The target is an HPt domain-containing protein from Fulvivirga.

Target sequence: MKQYTDLTYLQELTDNDEELIIQSLKRYFNSSSSQLQSLLKSTDEQDWEGIHNSAHSLFATTQIVGITDLAKALKDIQLLAREKRDFDQIEQDVKQANEIINHSYQEIQAHLDKLQNSQ

Starting nanobody sequence: QVQLVESGGGLVQAGGSLRLSCAASGSIFSIFFEGWYRQAPGKQRELVAAIFPDGDTVYADSVKGRFTISRDNAKNTVYLQMNSLKPGDTAVYYCNLPLLRGDRFRAYWGQGTQVTVSS

Predicted complex (target, then binder):
């Protein structure tokens, strides 16, 4: 089964502190869902600045949980939105980001269940 | 090249206060948490406090109400205000900053600053 998240870097960043990992995963969910909704709304409205800013935020936020499969797509969205070109490609990359980020939530919930049950 | 510098430690009487500072030099991109940890002789390193980009904080139970973590974005500096200090707060205090290098976060630790609380 494809797994998009990699928590190795979060564990290193937190020195394996379980409470900090739990808080970080909860913040990933909240921040990424808000940023993804902003990206989707800006894309629907063809708001170039909103697309750029939301993709910029999502690029940083997805690194928290190691979703490297989105790095190129989110960087490309930022570039194309800044240059106001290739909207069809932006739509395709936004669809990919939406699918992968939503899948990551199942992975994150499984991690949270393990950490909170082993207290 | 990134360097972390902790300062503000020292010897203080019980009930006293100290303010620790952690500054990062070089090009940094902090979009995650910044934290303070401590390690007393013969004990495992433990989380003291962390602050997230949205301003939310995490504190160890043993320091809640006495310690305050804060961030000065203009100075790229994280502070730990320690009030009502107790001999049990004696430890080496370390800051931990997750810094973006390329497209991956890496954990960076300072060298530590000694805090000694005399009874």
């Amino acid at each position: 089964m494809k797994q998009y998240t990699d928590l190795t870097y979060l564990q290193e960043l937190t020195d394996n502190d379980e409470e900090l990992i739990i808080q970080s995963l909860k913040r990933y969910f909240n921040s990424s869902s808000s940023q993804l909704q902003s990206l989707l709304k800006s894309t629907d409205e063809q708001d170039w600045e909103g697309i750029h800013n939301s993709a910029h935020s999502l690029f940083a936020t997805t690194q928290i949980v190691g979703i490297t499969d989105l790095a190129k797509a989110l960087k490309d969205i930022q570039l194309l939105a800044r240059e106001k070109r290739d909207f069809d490609q932006i739509e395709q990359d936004v669809k990919q980001a939406n699918e992968i980020i939503n899948h990551s939530y199942q992975e994150i919930q499984a991690h949270l269940d393990k950490l909170q049950n082993s207290q | 090249q990134v360097q972390l510098v902790e300062s503000g430690g020292g010897l203080v009487q019980a009930g006293g206060s100290l303010r620790l500072s952690c500054a990062a030099s070089g090009s940094i991109f902090s979009i995650f948490f910044e934290g303070w940890y401590r390690q007393a002789p013969g004990k495992q390193r433990e989380l003291v406090a962390a602050i997230f980009p949205d301003g939310d904080t995490v504190y160890a139970d043993s320091v809640k109400g006495r310690f305050t973590i804060s961030r000065d974005n203009a100075k790229n500096t994280v502070y730990l205000q320690m009030n009502s200090l107790k001999p049990g707060d004696t430890a080496v205090y370390y800051c931990n900053l997750p810094l973006l290098r390329g497209d991956r976060f890496r954990a960076y630790w300072g060298q530590g600053t000694q805090v000694t609380v005399s009874s």

Every structure and outcome here is a computed prediction, not a laboratory measurement.

Step 1. Is the binder edit Arg106→Phe predicted to improve on the starting design?

Prediction: Yes, greatly, and this becomes the working design. Either side chain at this CDR3 position only grazes target Leu13, so direct contact does not explain the gain. The effect may be indirect: binder Leu100 now rests on target Ala60 as binder Ile31 leaves it, and binder Asp103 gains a salt bridge to target Lys75.

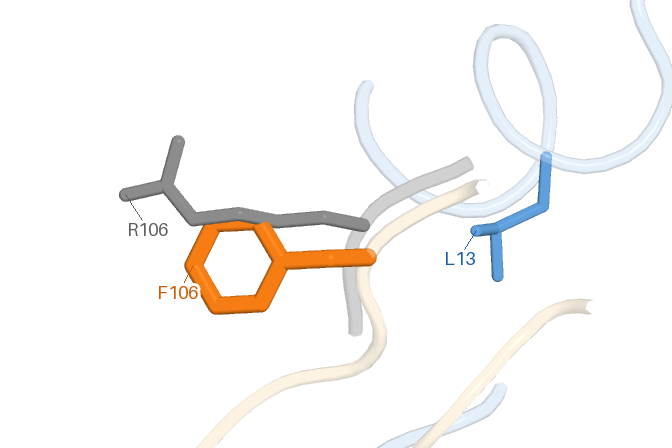
Arg106→Phe beside target Leu13, with the old side chain gray, the new one orange and target residues blue. The close-ups each come from a single predicted structure, whose polar contacts are dashed; some don't hold up in repeat predictions, and the text doesn't count them.

Step 2. Is the binder improved by Phe52→Tyr + Leu100→Thr + Asp103→Glu?

Prediction: It appears not; modelled binding is far worse. In the working design, CDR2's Phe52 lies against target Leu20, Gln23 and Arg27, while CDR3's Leu100 and Asp103 both meet target Phe59. The variant cannot be placed reliably, so no single edit can be blamed.

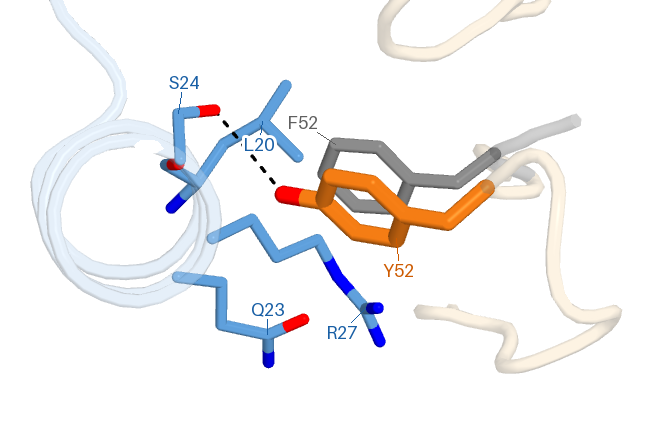
Phe52→Tyr with target Leu20, Gln23, Ser24 and Arg27.

Step 3. How does Ala50→Thr + Asp54→Trp + Arg104→Met affect the bound state?

Prediction: It is expected to be strongly destabilised. Binder Ala50 sat against target Leu20, while binder Asp54 and Arg104 formed salt bridges with target Arg27 and Glu12, respectively. Neutral replacements cannot keep those charge pairs, a possible cost, though the new geometry is uncertain.

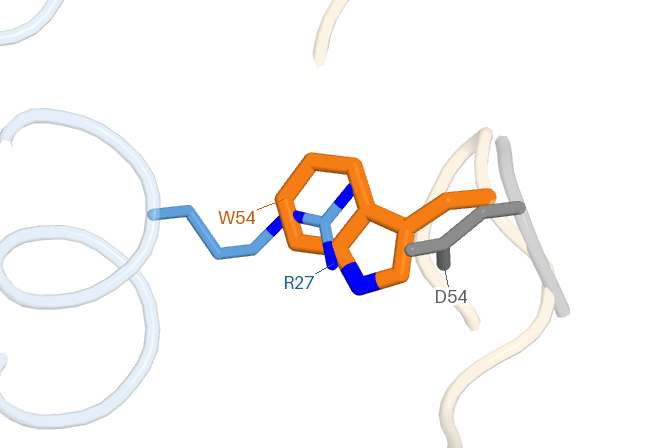
Asp54→Trp near target Arg27, overlaid on the earlier pose.

Step 4. Where does Phe32→Val + Asp103→Asn + Arg104→Lys land relative to the working design?

Prediction: Far below it. CDR1's Phe32 nestled among target Leu10, Leu13, Ser24 and Ile64. Valine may be too small for that mostly hydrophobic patch, and asparagine lacks the charge that paired with target Lys75. No dependable structure emerges to separate these effects.

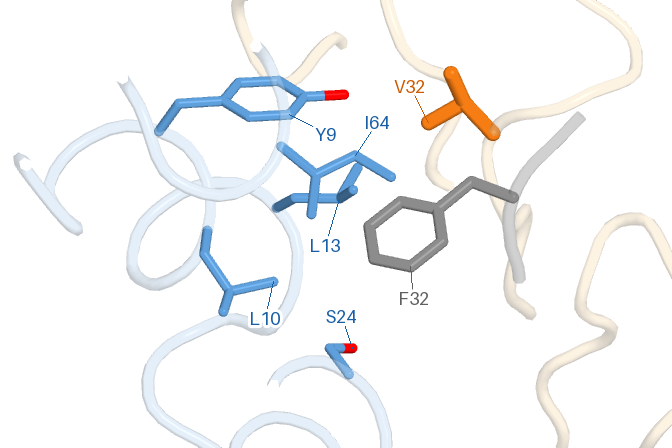
Phe32→Val among target Tyr9, Leu10, Leu13, Ser24 and Ile64.

Step 5. Is Val58→Pro + Leu100→Ile + Gly102→Gln predicted to be an improvement?

Prediction: No, a large setback. Binder Val58 touched target Glu19 and Gln23, binder Leu100 covered target Phe59, Ala60 and Gln63, and binder Gly102 skimmed target Phe59. Adding proline and removing glycine both restrict the backbone, which might distort CDR2 or CDR3, but the variant's placement is unresolved.

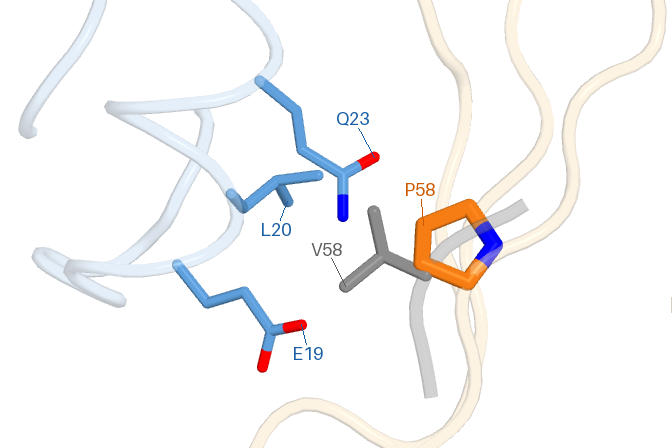
Val58→Pro with target Glu19, Leu20 and Gln23.

Step 6. Does Phe32→Gln + Phe105→Trp improve the binder?

Prediction: It appears not; computed binding falls sharply. These CDR1 and CDR3 rings both pressed against target Leu13 and Ile64. A polar amide and a bulkier ring may fit that oily surface poorly, although there is no trustworthy pose to confirm it.

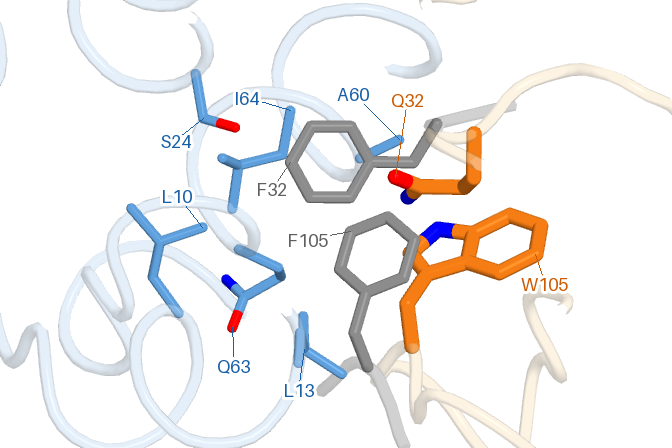
Phe32→Gln + Phe105→Trp near target Leu13 and Ile64, overlaid on the earlier pose.

Step 7. What does Phe33→His do to the bound state?

Prediction: The modelled complex is greatly destabilised. In CDR1, histidine keeps the ring's contacts with target Leu13, Thr14 and Leu20 and adds a hydrogen bond to that Leu13's backbone. However, binder Asn96 loses its bond to the same backbone, and binder Val58 and Leu100 lose some packing. A nonpolar ring seems better suited between these leucines.

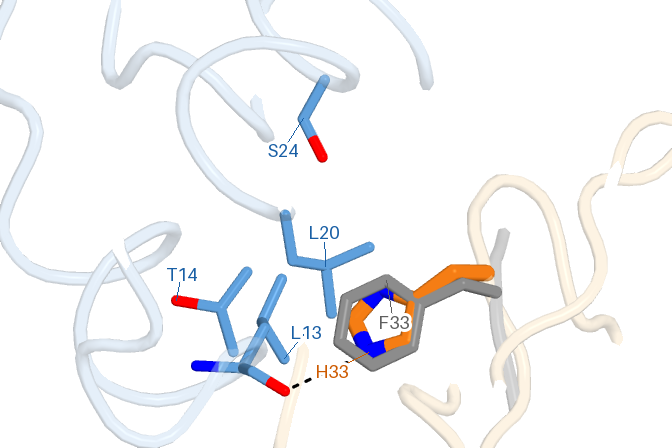
Phe33→His with target Leu13, Thr14, Leu20 and Ser24.

Step 8. Where does Asp56→Gly + Leu100→Phe stand against the working design?

Prediction: Above it, and both edits are carried forward. CDR2 position 56 gives up its salt bridge to target Arg27, while binder Phe100 covers target Phe59, Ala60 and Gln63 as leucine did. A broader aromatic face may suit that patch, but neither edit is tested alone.

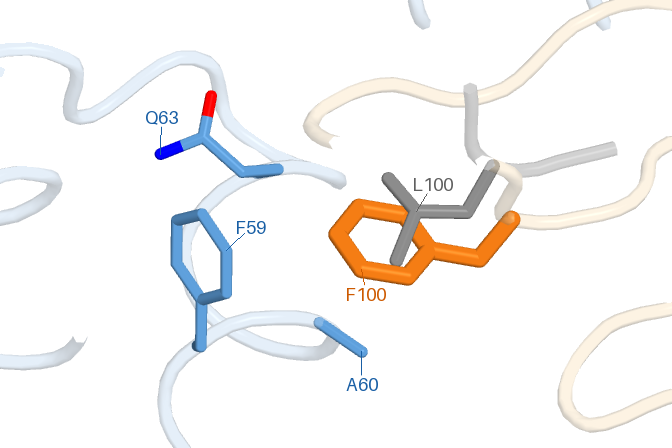
Leu100→Phe with target Phe59, Ala60 and Gln63.

Step 9. Is Phe52→Glu + Gly56→Asp + Arg104→Tyr expected to beat the working design?

Prediction: No, it does far worse. Binder Phe52 lay along the target helix from Leu20 to Arg27, and binder Arg104 leaned on target Tyr9. The variant has no reliable placement. Earlier designs accommodated Asp56, so a charge beside target Leu20 is a likelier, though unproven, cause.

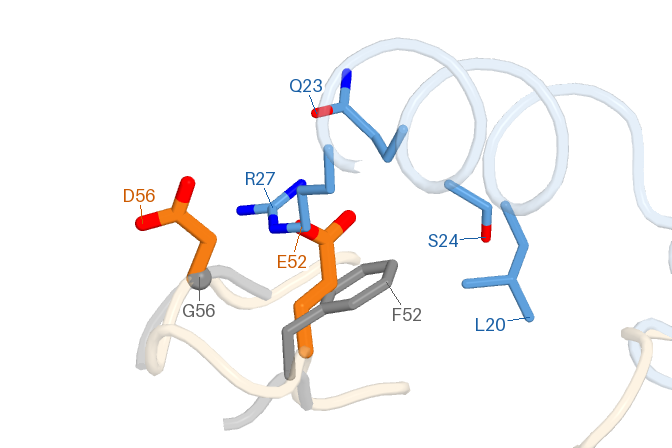
Phe52→Glu + Gly56→Asp near target Leu20 and Arg27, overlaid on the earlier pose.

Step 10. Is the binder improved by Phe105→Ser?

Prediction: It appears not; expected binding is much weaker. The ring lay on target Leu13 and Ile64, whereas serine meets target Tyr9, and binder Phe32 slips off target Leu10 and Leu13. New hydrogen bonds elsewhere apparently cannot replace the lost hydrophobic packing.

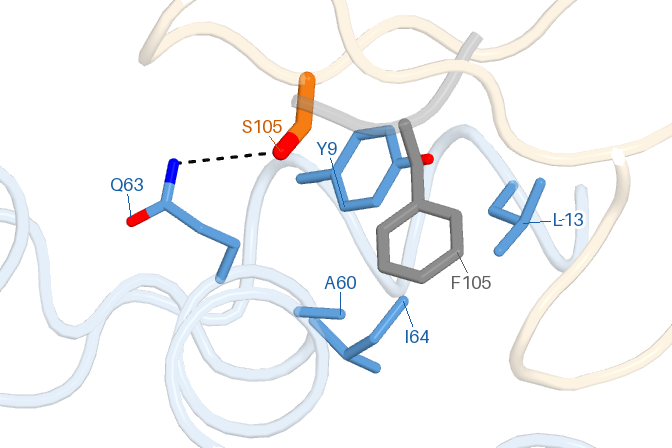
Phe105→Ser with target Tyr9, Leu13, Ala60, Gln63 and Ile64.

Step 11. How would you characterise the impact of Arg104→Leu on the bound state?

Prediction: The computed complex is destabilised. Arginine rested on target Tyr9, while leucine finds no lasting partner. Binder Phe105 picks up that tyrosine, but binder Asn96 loses its hydrogen bond to target Leu13 and binder Phe100 leaves target Gln63. Arginine may help hold CDR3 in position.

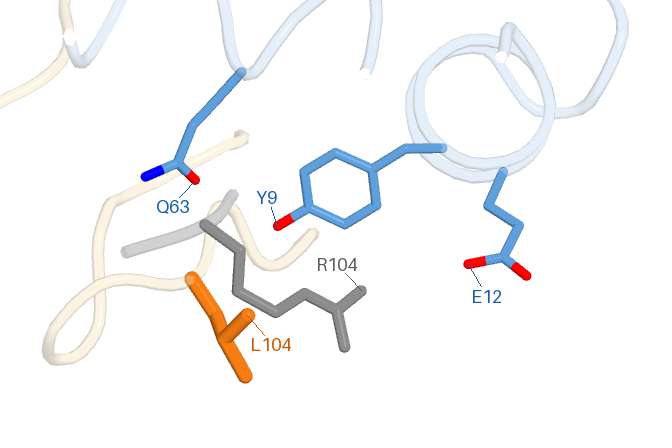
Arg104→Leu with target Tyr9, Glu12 and Gln63.

Step 12. Where does Pro98→Val + Phe106→Arg + Ala107→Leu land relative to the working design?

Prediction: Above it, so all three CDR3 edits are kept. Valine preserves proline's contact with target Leu13, and the new leucine settles against that residue, which alanine scarcely reached. This may compensate for binder Phe32 and Phe33 drawing away from it, though the credit cannot be divided. Position 106 returns to arginine and stays peripheral, suggesting that step 1's benefit may depend on its neighbours.

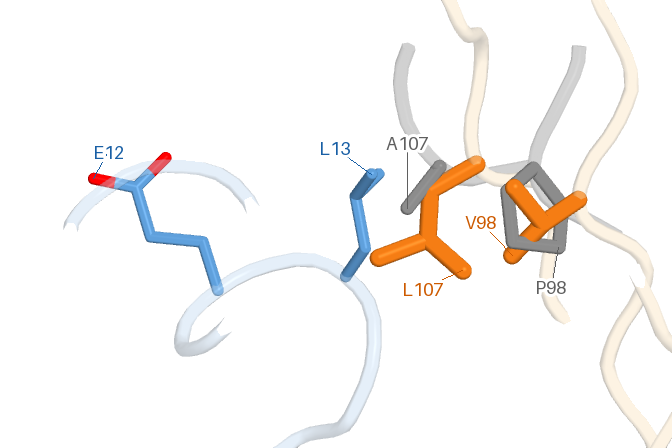
Pro98→Val + Ala107→Leu with target Glu12 and Leu13.

Step 13. Is Phe52→Asp predicted to be an improvement?

Prediction: No, a large step backward. Aspartate gains a hydrogen bond to target Gln23 and a salt bridge to target Arg27 but abandons target Leu20. Framework Tyr37 also loses its hold on target Thr14 and Asp15. Covering this helix with a ring seems worth more than matching its charge.

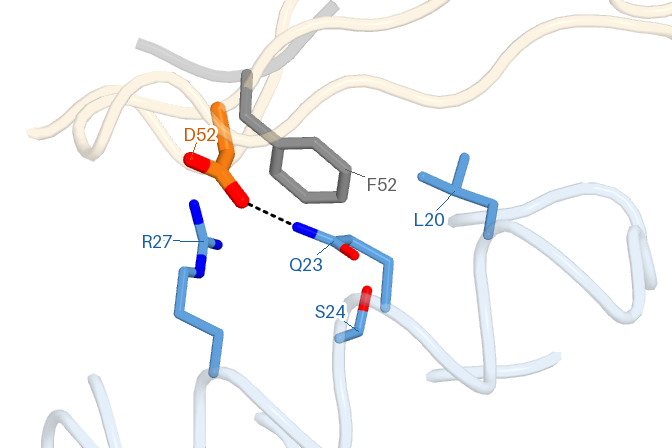
Phe52→Asp with target Leu20, Gln23, Ser24 and Arg27.

Step 14. Does Ala50→Tyr + Phe105→Tyr make a better binder?

Prediction: It appears not; modelled binding worsens greatly. Binder Tyr50 still meets target Leu20, while binder Tyr105 gains a hydrogen bond to the backbone of target Ala60 but loses target Leu13. Crowding at 50 or an awkwardly buried hydroxyl at 105 could be responsible.

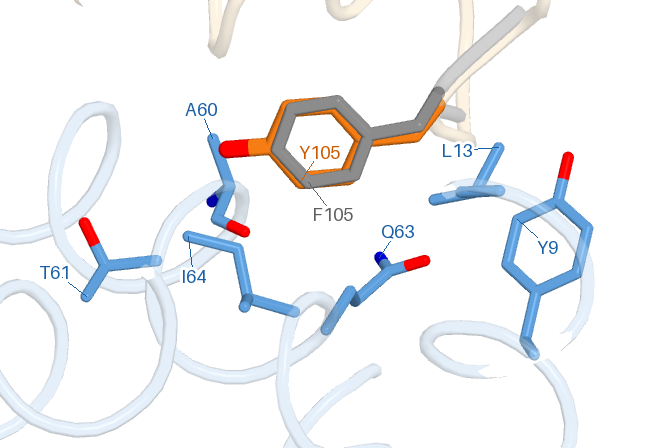
Phe105→Tyr with target Tyr9, Leu13, Ala60, Gln63 and Ile64.

Step 15. How does Gly56→Ser + Arg104→Lys + Phe105→Lys affect the bound state?

Prediction: It is expected to be severely destabilised. Binder Gly56 and Arg104 made only glancing contact, but binder Phe105 sat among target Leu13, Ala60, Gln63 and Ile64. Burying a charge there is a plausible cause, although the edits come together and the resulting arrangement is unclear.

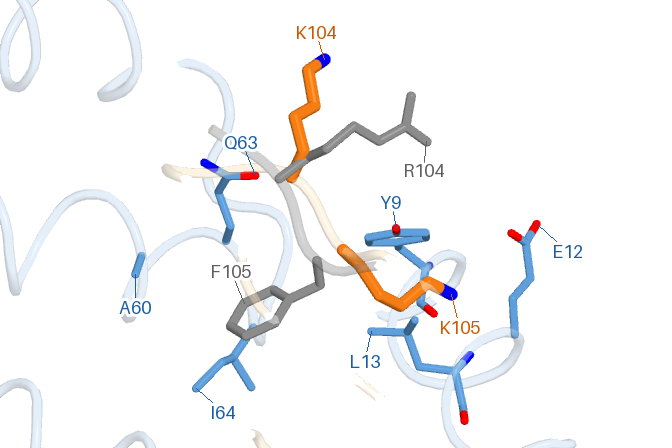
Arg104→Lys + Phe105→Lys near target Tyr9, Leu13 and Ile64, overlaid on the earlier pose.

Step 16. Where does Phe32→Asp + Phe100→Trp + Phe105→Gln stand against the working design?

Prediction: Far below it. The binder rings that met target Ile64 become polar side chains, and the one on target Phe59 grows. Lost hydrophobic cover probably matters, but no credible pose results, and tryptophan cannot be judged separately.

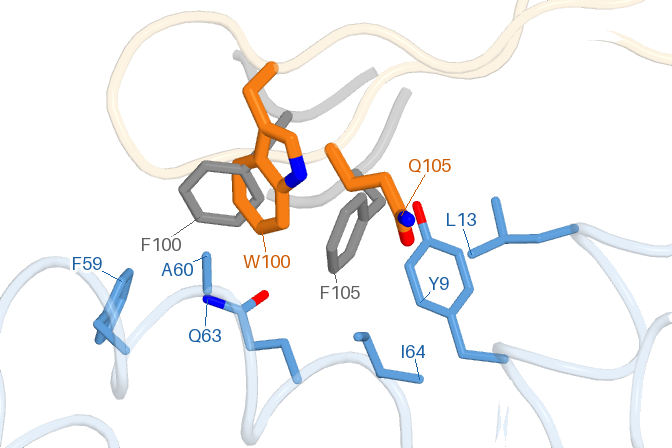
Phe100→Trp + Phe105→Gln near target Phe59, Gln63 and Ile64, overlaid on the earlier pose.

Step 17. Is Phe100→Gln expected to improve on the working design?

Prediction: No, it is far worse. Glutamine keeps target Ala60 but loses target Phe59 and Gln63, and binder Asp103 and Phe105 also lose their contacts with that Gln63. The ring seems both to cover this patch and to brace the surrounding loop.

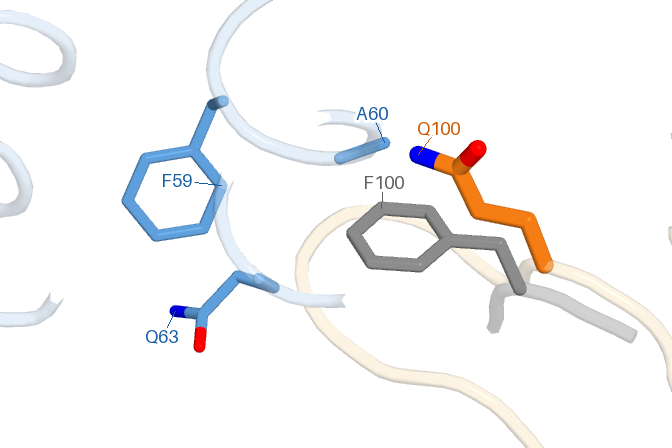
Phe100→Gln with target Phe59, Ala60 and Gln63.

Step 18. Is the binder improved by Leu107→Arg?

Prediction: It appears not; computed binding is about the same, and leucine stays. Arginine still lies on target Leu13, adding hydrogen bonds to the target backbone at Glu12 and Leu13 and a salt bridge to target Asp15. Binder Phe32 regains some packing while binder Val98, Phe100 and Phe105 lose some, so the changes may cancel.

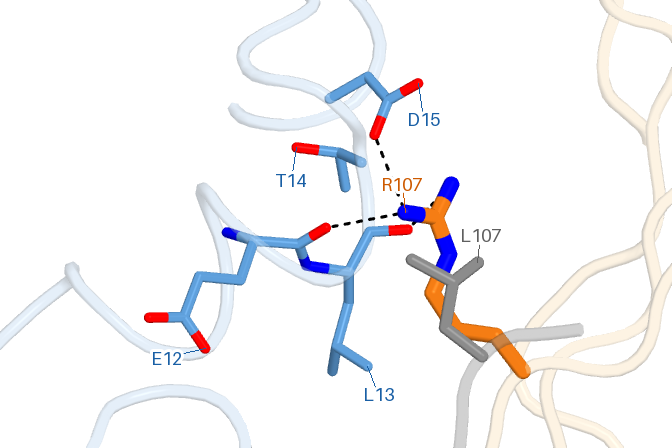
Leu107→Arg with target Glu12, Leu13, Thr14 and Asp15.

The best design overall comes from step 12. It differs from the start by Asp56→Gly + Pro98→Val + Leu100→Phe + Ala107→Leu and is predicted to be far better, with a confidently modelled interface.

Final sequence: QVQLVESGGGLVQAGGSLRLSCAASGSIFSIFFEGWYRQAPGKQRELVAAIFPDGGTVYADSVKGRFTISRDNAKNTVYLQMNSLKPGDTAVYYCNLVLFRGDRFRLYWGQGTQVTVSS

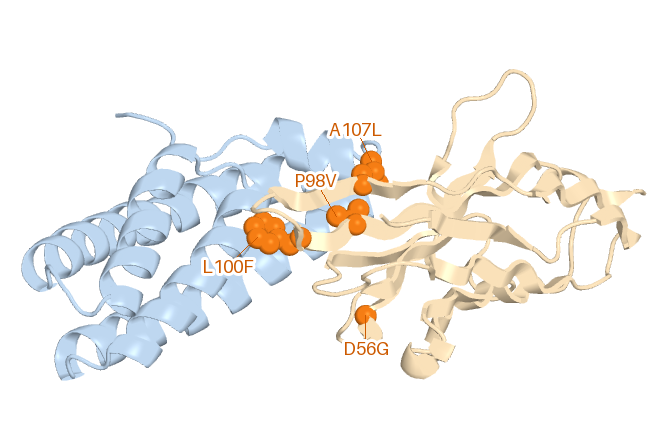
The final complex, with the target pale blue, the binder pale orange and side chains that differ from the start as orange spheres.

Against this target, the predictions favor nonpolar rings laid over its helices. Single edits support binder Phe33 on target Thr14 and Leu20; binder Phe52 on target Leu20, Gln23 and Arg27; binder Phe100 on target Phe59, Ala60 and Gln63; and binder Phe105 on target Leu13 and Ile64. Binder Phe32, on target Ser24 and Ile64, also looks worth keeping, though it is changed only alongside other edits.

Around this core, the favored design pairs binder Arg45, Asp54 and Asp103 with target Asp15, Arg27 and Lys75, respectively, and binder Tyr37 hydrogen-bonds to the backbone of target Thr14. Binder position 107 accepts leucine or arginine, both long enough to reach target Leu13, while 104 prefers arginine to leucine and 56 can do without its charge. The predictions argue against replacing the core rings with small, polar or charged side chains, even when the exchange brings a new hydrogen bond or salt bridge.